Biochemist: An isoleucine lies exposed on a strand of our target, the archaeal small ribosomal subunit protein eS24, with charged residues nearby. The binder is a nanobody, and both chains are numbered sequentially.

The target sequence is MTIVIIERKENKLLKRKELKATVKDQTTTPSRVSIIQALAKSEKAKPECIIIKSISTLYGSRAATIELFIYDSAESLQRIESIHKKSKKHAPEEKKKEGAE

The starting nanobody is QVQLQESGGGLVQAGGSLRLSCAASGSISEFDFMGWYRQAPGKQRELLASIFLVGTTKYADSVKDRFTISRDNAKNTVYLQINSLKPEDTAVYYCNSLYLNSDGRPESYWGQGTQVTVSS

Structure prediction before any mutation:
Amino acid sequence: MTIVIIERKENKLLKRKELKATVKDQTTTPSRVSIIQALAKSEKAKPECIIIKSISTLYGSRAATIELFIYDSAESLQRIESIHKKSKKHAPEEKKKEGAE
Amino acid sequence: QVQLQESGGGLVQAGGSLRLSCAASGSISEFDFMGWYRQAPGKQRELLASIFLVGTTKYADSVKDRFTISRDNAKNTVYLQINSLKPEDTAVYYCNSLYLNSDGRPESYWGQGTQVTVSS
């Protein structure tokens, strides 16, 4: 698997590098695990610190475009779960009234 | 929308074992990692064990010789085997998962917990 990095950006607030890459010569869409293992080797990063955001395949091609993050440490990534979720994605549901069954 | 449900807790004598289970409402191969935490009354929640998408596991020093995290993707379940239990292991045990949302920000999801009580 050959990975070519086409964009690098550091996000100091989230303690991660943000990368865009291409992968060539694939007979099938590459798995997140296979991409992480290859990136860990080429970027000299721990596999658990690499998170695949997206994989986009090009029509009629054996190439894929990958967006990914490399965190400074597994601890940096895991620190987020110590915070209670309070997400607007989980819009407040108003219990109008529930009929007894 | 992720739902996690823990099970397998209970009362056990010191030296005993339990296997905790965390069933997810979706495929656990979609999570970047899953983990187990515990919280005893009056204490801070502590991370015990993690399993990452690539299969790497990590453990807190306090438990690494006694606890084992594993997963079964076909059952969408993560397990925590807890052996050689001590009274100080008494706590509510929580399952946690994390993945990136559509905005590229991490989101953390928690189960409701399962009680483990270790008698001397």

Structural biologist: That is target Ile51, which meets the binder's Asp32 in CDR1 and Leu100 in CDR3. CDR2 lies against helical residues, including target Val33, Ile36 and Glu48. Every structure and binding effect here comes from calculation, not experiment.

Biochemist: Would a variant with Phe33→Ile in CDR1 and Tyr99→Glu in CDR3 be predicted to outcompete the starting nanobody?

Structural biologist: Yes, by a wide margin. Phe33 rests against target Leu77 and Gln78, while the smaller Ile33 keeps only Leu77. Neither residue at 99 holds a steady contact. The contacts don't explain the gain, and neither edit can be credited alone. This becomes the working design.

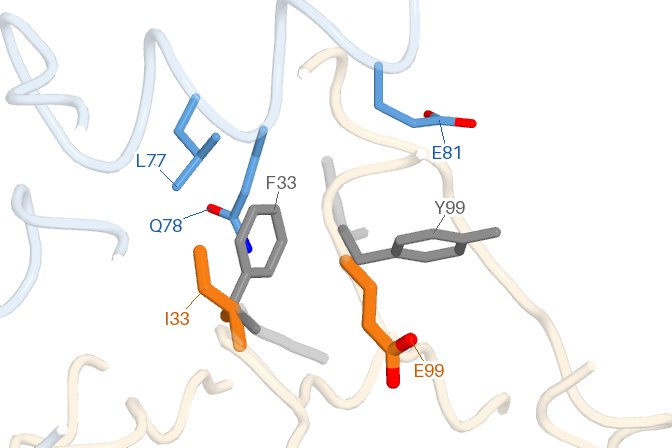
Phe33→Ile and Tyr99→Glu with target Leu77, Gln78 and Glu81, showing old side chains in gray, new ones in orange and target residues in blue. Here and below, any dashes link polar atoms that lie close in one sampled model; a bond that most other predictions lack is treated as absent in the text.

Biochemist: Are Asp32→Met and, in CDR2, Val54→Leu expected to increase affinity?

Structural biologist: No, a large decrease is expected. Met32 still meets target Ile51 but has no charge. Val54 sits against target Ile36 and Pro47, whereas the longer leucine trades Pro47 for Val33 and Gln37. Either change could be responsible, and both are dropped.

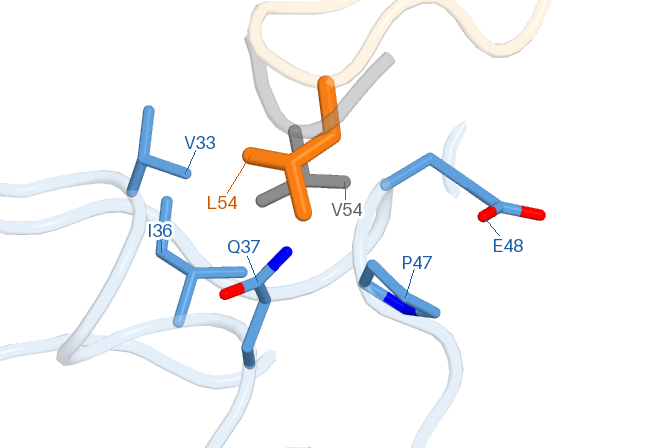
Val54→Leu with target Val33, Ile36, Gln37 and Pro47.

Biochemist: How does Asp32→Leu with Leu53→Val, in CDR2, compare with the working design?

Structural biologist: It falls far short in predicted affinity. Leu32 keeps target Ile51, while the shorter Val53 leaves target Arg32 and Val33 for Ile36. Losing the aspartate is common to this variant and the previous one, which is suggestive but not proof.

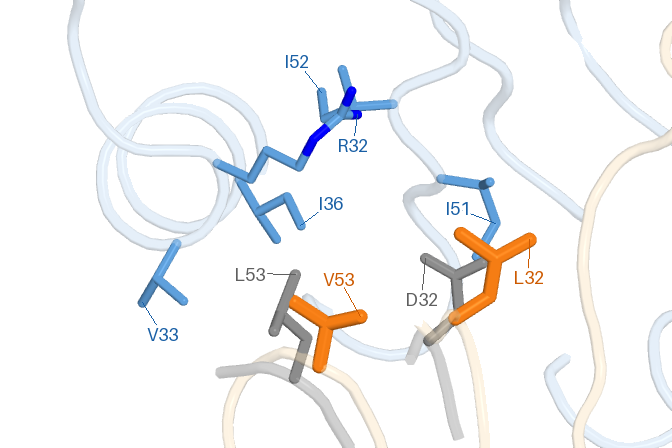
Leu53→Val and Asp32→Leu with target Arg32, Val33, Ile36 and Ile51.

Biochemist: What does Glu107→Thr, in CDR3, do to the modelled strength of the complex?

Structural biologist: It weakens it. Glu107 only grazes target Lys88, and threonine finds no lasting partner. Charge attraction works at a distance, so an acid may help near this lysine-rich stretch even without close contact.

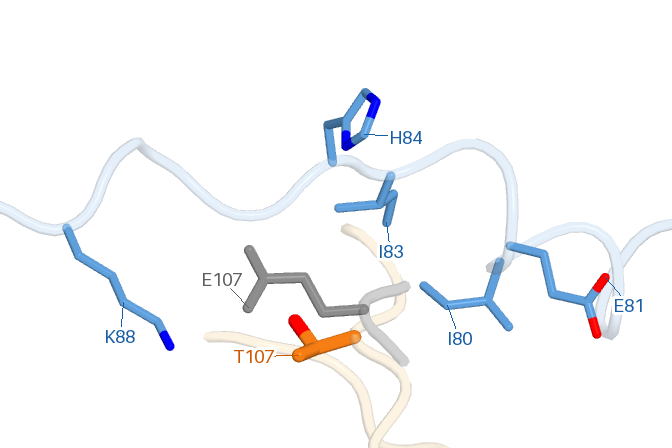
Glu107→Thr with target Glu81, His84 and Lys88.

Biochemist: Do Phe52→Tyr and Thr56→Tyr, both in CDR2, improve predicted affinity?

Structural biologist: No, it drops sharply. Tyr52 retains the phenylalanine's partners, target Glu48 and Ala74, and Tyr56 meets Glu48 as the threonine does. But the binder repositions, and its Lys58 loses both packing and a salt bridge with Glu48. The added bulk may crowd that glutamate.

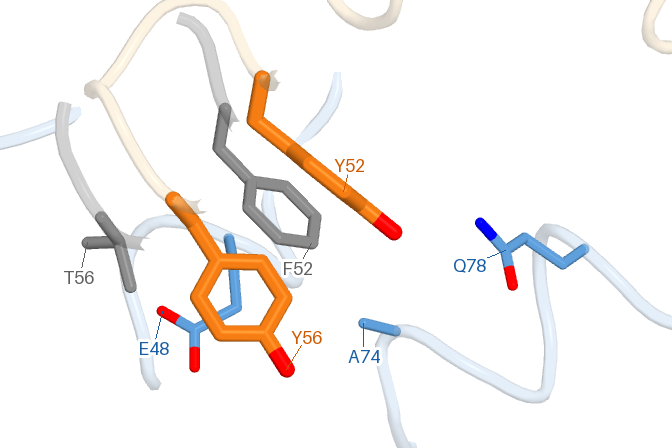
Phe52→Tyr and Thr56→Tyr with target Glu48, Ala74 and Gln78.

Biochemist: Would Phe52→Met with Ser102→Lys, in CDR3, outcompete the working design?

Structural biologist: No, it is predicted to lose badly. The variant has no reliable placement on the target, so I can't describe new contacts. It gives up the ring lying against target Glu48 and Ala74, and adds a positive charge where Ser102 brushes target Lys53. Either could hurt.

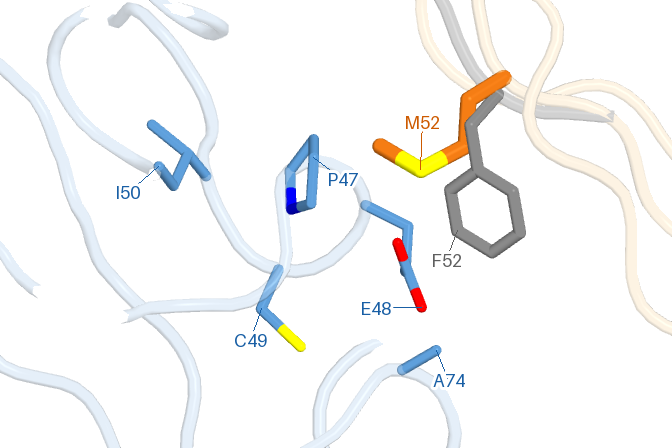
Phe52→Met, overlaid on the earlier design's pose, with target Pro47, Glu48 and Ala74.

Biochemist: Is Arg105→Thr, in CDR3, expected to increase affinity?

Structural biologist: No, a decrease is expected. Arg105 makes only glancing contact with target Leu14, and threonine has no steady contact. So little changes that the contacts hardly account for the loss.

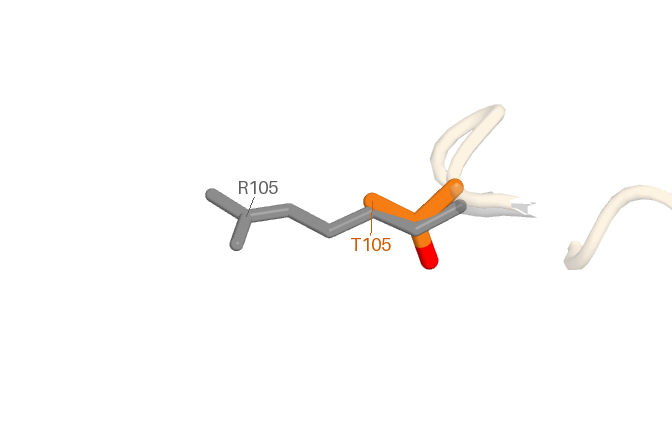
Arg105→Thr, with the old binder overlaid on the new pose and no target residue close enough to draw.

Biochemist: How does Leu53→Phe compare in predicted affinity?

Structural biologist: It falls short of the working design. The ring keeps target Arg32 and Val33 and adds Ile36, but the binder moves. Perhaps the larger group fits only at a cost to the rest of the interface.

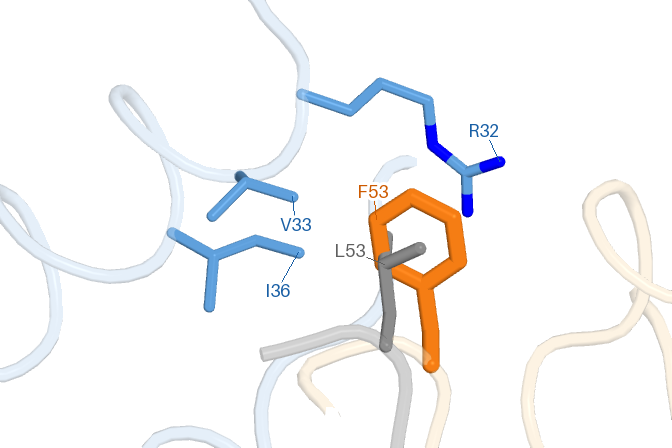
Leu53→Phe with target Arg32, Val33 and Ile36.

Biochemist: What does Phe52→Leu alone do to the modelled complex?

Structural biologist: It weakens it greatly, leaving no dependable binding arrangement. As this is a single edit, it points directly to Phe52. I infer that its flat ring fits against target Glu48 and Ala74 in a way that an aliphatic side chain cannot copy.

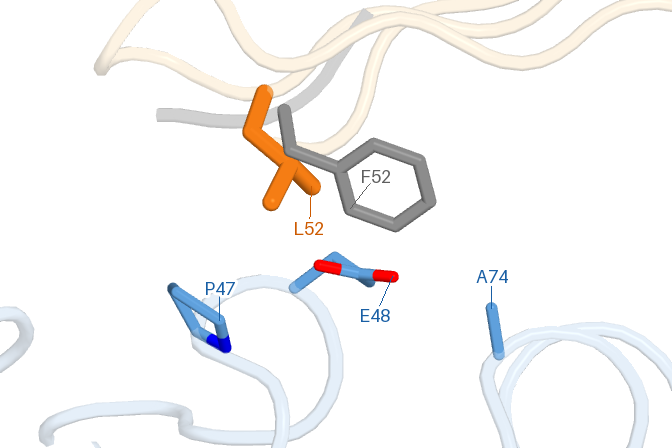
Phe52→Leu, overlaid on the earlier design's pose, with target Pro47, Glu48 and Ala74.

Biochemist: Does Asp103→Val, in CDR3, improve predicted affinity?

Structural biologist: No, it holds steady. Neither side chain engages the target consistently, which may explain the tolerance. The binder's Ser29 gains a backbone hydrogen bond to target Arg32, without evident benefit. Asp103 stays.

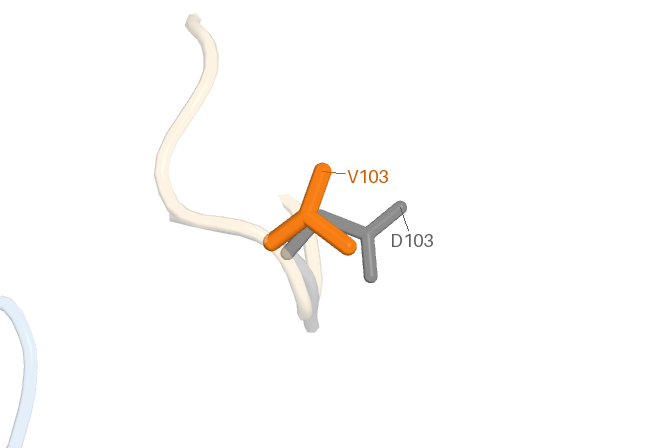
Asp103→Val, with the old binder overlaid on the new pose and no target residue within drawing range.

Biochemist: Would Pro106→Phe, in CDR3, outcompete the working design?

Structural biologist: Yes, the prediction says it would. Proline touches target Leu77 and Ile80. Phenylalanine keeps Leu77 and, leaving Ile80, reaches Ile51 and Tyr71, plausibly covering a hydrophobic patch between helix and strands. The binder adjusts its position, and the Ser29 hydrogen bond to target Arg32 appears here too. Phe106 joins the working design.

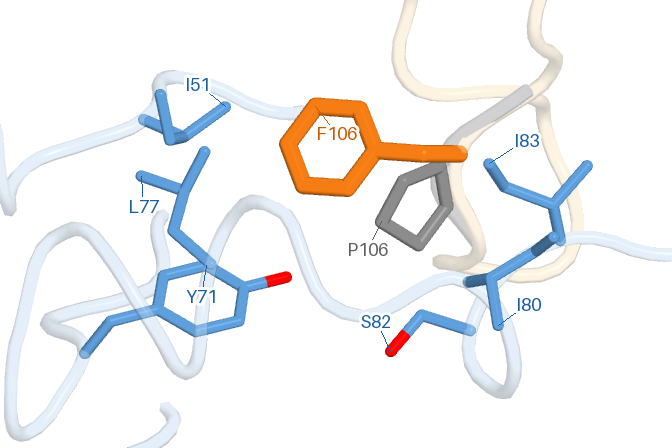
Pro106→Phe with target Ile51, Tyr71, Leu77 and Ile80.

Biochemist: Are Asp32→Tyr and Leu100→Ala expected to increase affinity?

Structural biologist: No, a steep decrease is expected. In the working design, Asp32 now forms a salt bridge with target Arg32. Tyrosine exchanges that for packing against Arg32 and Ile36 and hydrogen bonds to the backbone of target Ile50 and Ile52. Alanine abandons Leu100's partners, target Ile51, Lys53 and Phe69. The binder also moves, pulling its Ile33 off target Leu77. The new contacts apparently can't repay these losses.

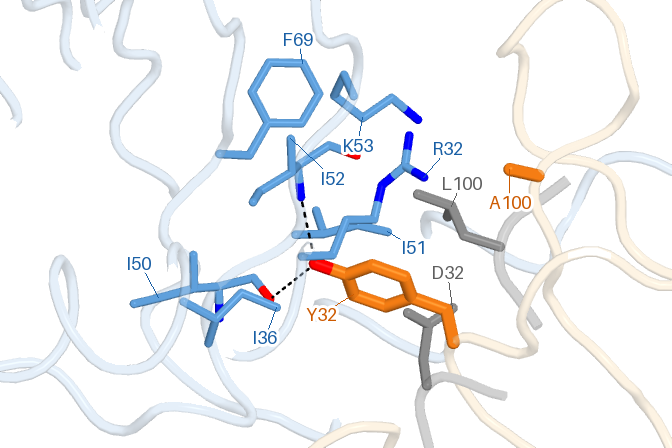
Asp32→Tyr and Leu100→Ala with target Arg32, Ile51, Lys53 and Phe69.

Biochemist: How does Ser102→Glu with Ser108→Ala, both in CDR3, compare?

Structural biologist: It closely matches the working design in predicted affinity. Glu102 turns a faint contact with target Lys53 into a backbone hydrogen bond, and binder Thr56 gains a hydrogen bond to target Glu48. Position 108 has no steady partner either way. Exposed hydrogen bonds often add little, since water offers the same. Neither edit is kept.

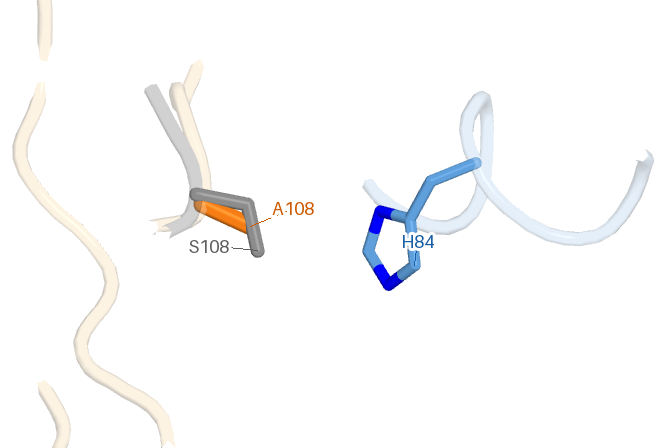
Ser108→Ala, with the old binder overlaid on the new pose, near target His84.

Biochemist: What does Val54→Glu do to the strength of the complex?

Structural biologist: It is predicted to weaken it severely. Valine's nonpolar contact with target Ile36 and Pro47 gives way to a negative charge beside target Glu48. Repulsion and lost packing probably combine. The binder is displaced, with Thr56 leaving target Glu48 and Ile33 leaving target Leu77.

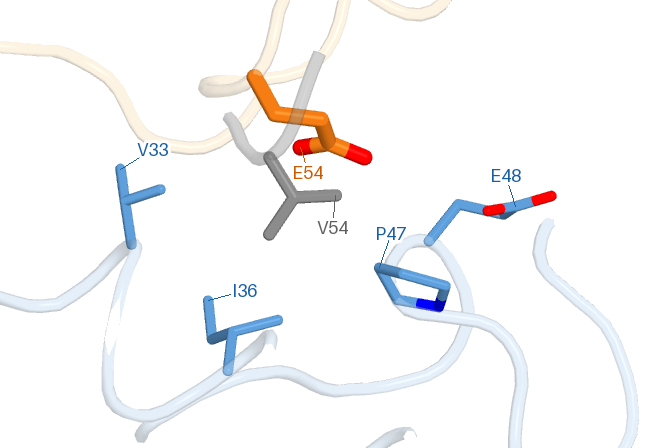
Val54→Glu with target Ile36, Pro47 and Glu48.

Biochemist: Do Val54→Tyr and Leu100→Tyr improve predicted affinity?

Structural biologist: No, it drops heavily. Tyr54 keeps target Pro47 but loses Ile36. Tyr100 leaves the leucine's site for target Arg32 and Ile52, hydrogen bonding to the latter's backbone. As the binder resettles, its Asp32 loses target Ile51 and the salt bridge to Arg32. One or both rings may be too large.

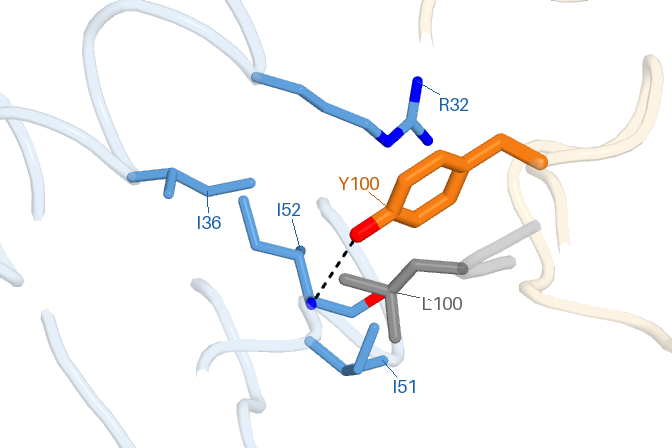
Leu100→Tyr, with the old binder overlaid on the new pose, among target Arg32, Ile36, Ile51 and Ile52.

Biochemist: Would Leu53→Ser with Phe106→Thr outcompete the working design?

Structural biologist: Probably not; they look evenly matched in the prediction. Ser53 loses target Arg32 and merely skims Val33 and Ile36. Thr106 gives up target Tyr71 and Leu77 but keeps Ile51, and hydrogen bonds to the backbone of Ile52 and Lys53. With the binder reoriented, this pairing along the strand may offset the lost packing. Leu53 and Phe106 stay.

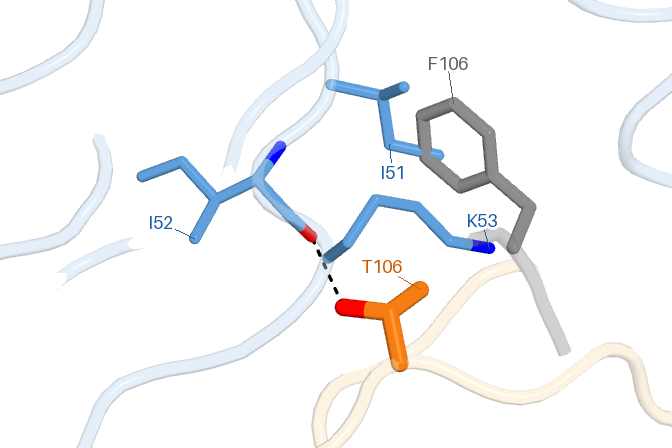
Phe106→Thr, with the old binder overlaid on the new pose, beside target Ile51, Ile52 and Lys53.

Biochemist: Are Ser102→Thr and Glu107→Asp expected to increase affinity?

Structural biologist: Yes, an increase is expected. Thr102, like serine, only brushes target Lys53. Glu107 grazes target His90 in the working design, while the shorter Asp107 keeps the charge and rests against target Lys86. The binder shifts, and its Arg105 gains packing with target Leu14, a salt bridge with Glu81 and a hydrogen bond to His84. That network may explain the gain, though I can't assign it to either edit. Both are kept.

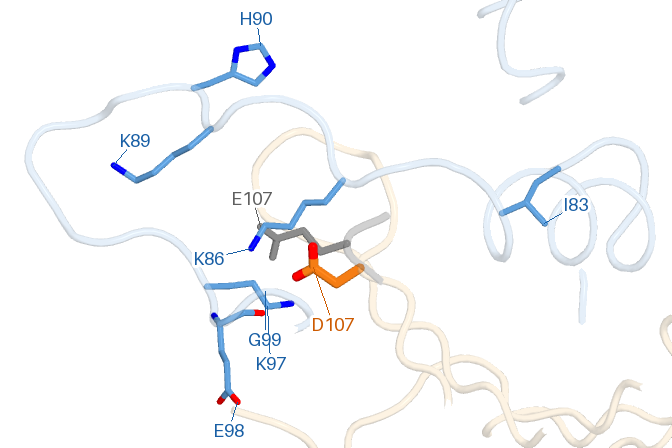
Glu107→Asp with target Lys86, Lys89 and His90.

Biochemist: Which design comes out best overall?

Structural biologist: That one, which carries Phe33→Ile, Tyr99→Glu, Ser102→Thr, Pro106→Phe and Glu107→Asp. Its interface is modelled with confidence, and its predicted binding is far stronger than the starting nanobody's.

Its sequence is QVQLQESGGGLVQAGGSLRLSCAASGSISEFDIMGWYRQAPGKQRELLASIFLVGTTKYADSVKDRFTISRDNAKNTVYLQINSLKPEDTAVYYCNSLELNTDGRFDSYWGQGTQVTVSS

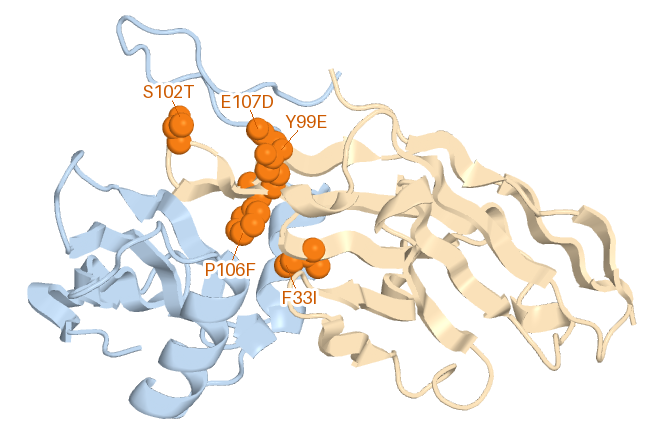
The whole final complex, with the target pale blue, the binder pale orange and side chains that differ from the start as orange spheres.

Biochemist: So what does this target want from a binder?

Structural biologist: The predictions favor well-fitted hydrophobic side chains bordered by complementary charges. In CDR2, they favor Phe52 against target Glu48 and Ala74, and a small nonpolar residue like Val54 against target Ile36 and Pro47. Binder Lys58 supplies a salt bridge to Glu48. Leucine suits position 53, although serine is tolerated alongside Thr106.

Around target Ile51, they favor the binder's Leu100 and Phe106, with Asp32 bridging to target Arg32 and Ile33 against target Leu77. The evidence for positions 32, 33 and 100 comes only from paired edits. Further along CDR3, they favor Arg105, which reaches target Glu81, and an acid at 107 near the target's lysines.

They argue against aliphatic replacements for Phe52, an acid at 54, extra bulk in CDR2 and threonine at 105 or 107. New contacts are also no guarantee of better predicted binding, especially when making them pulls the binder off those it already has.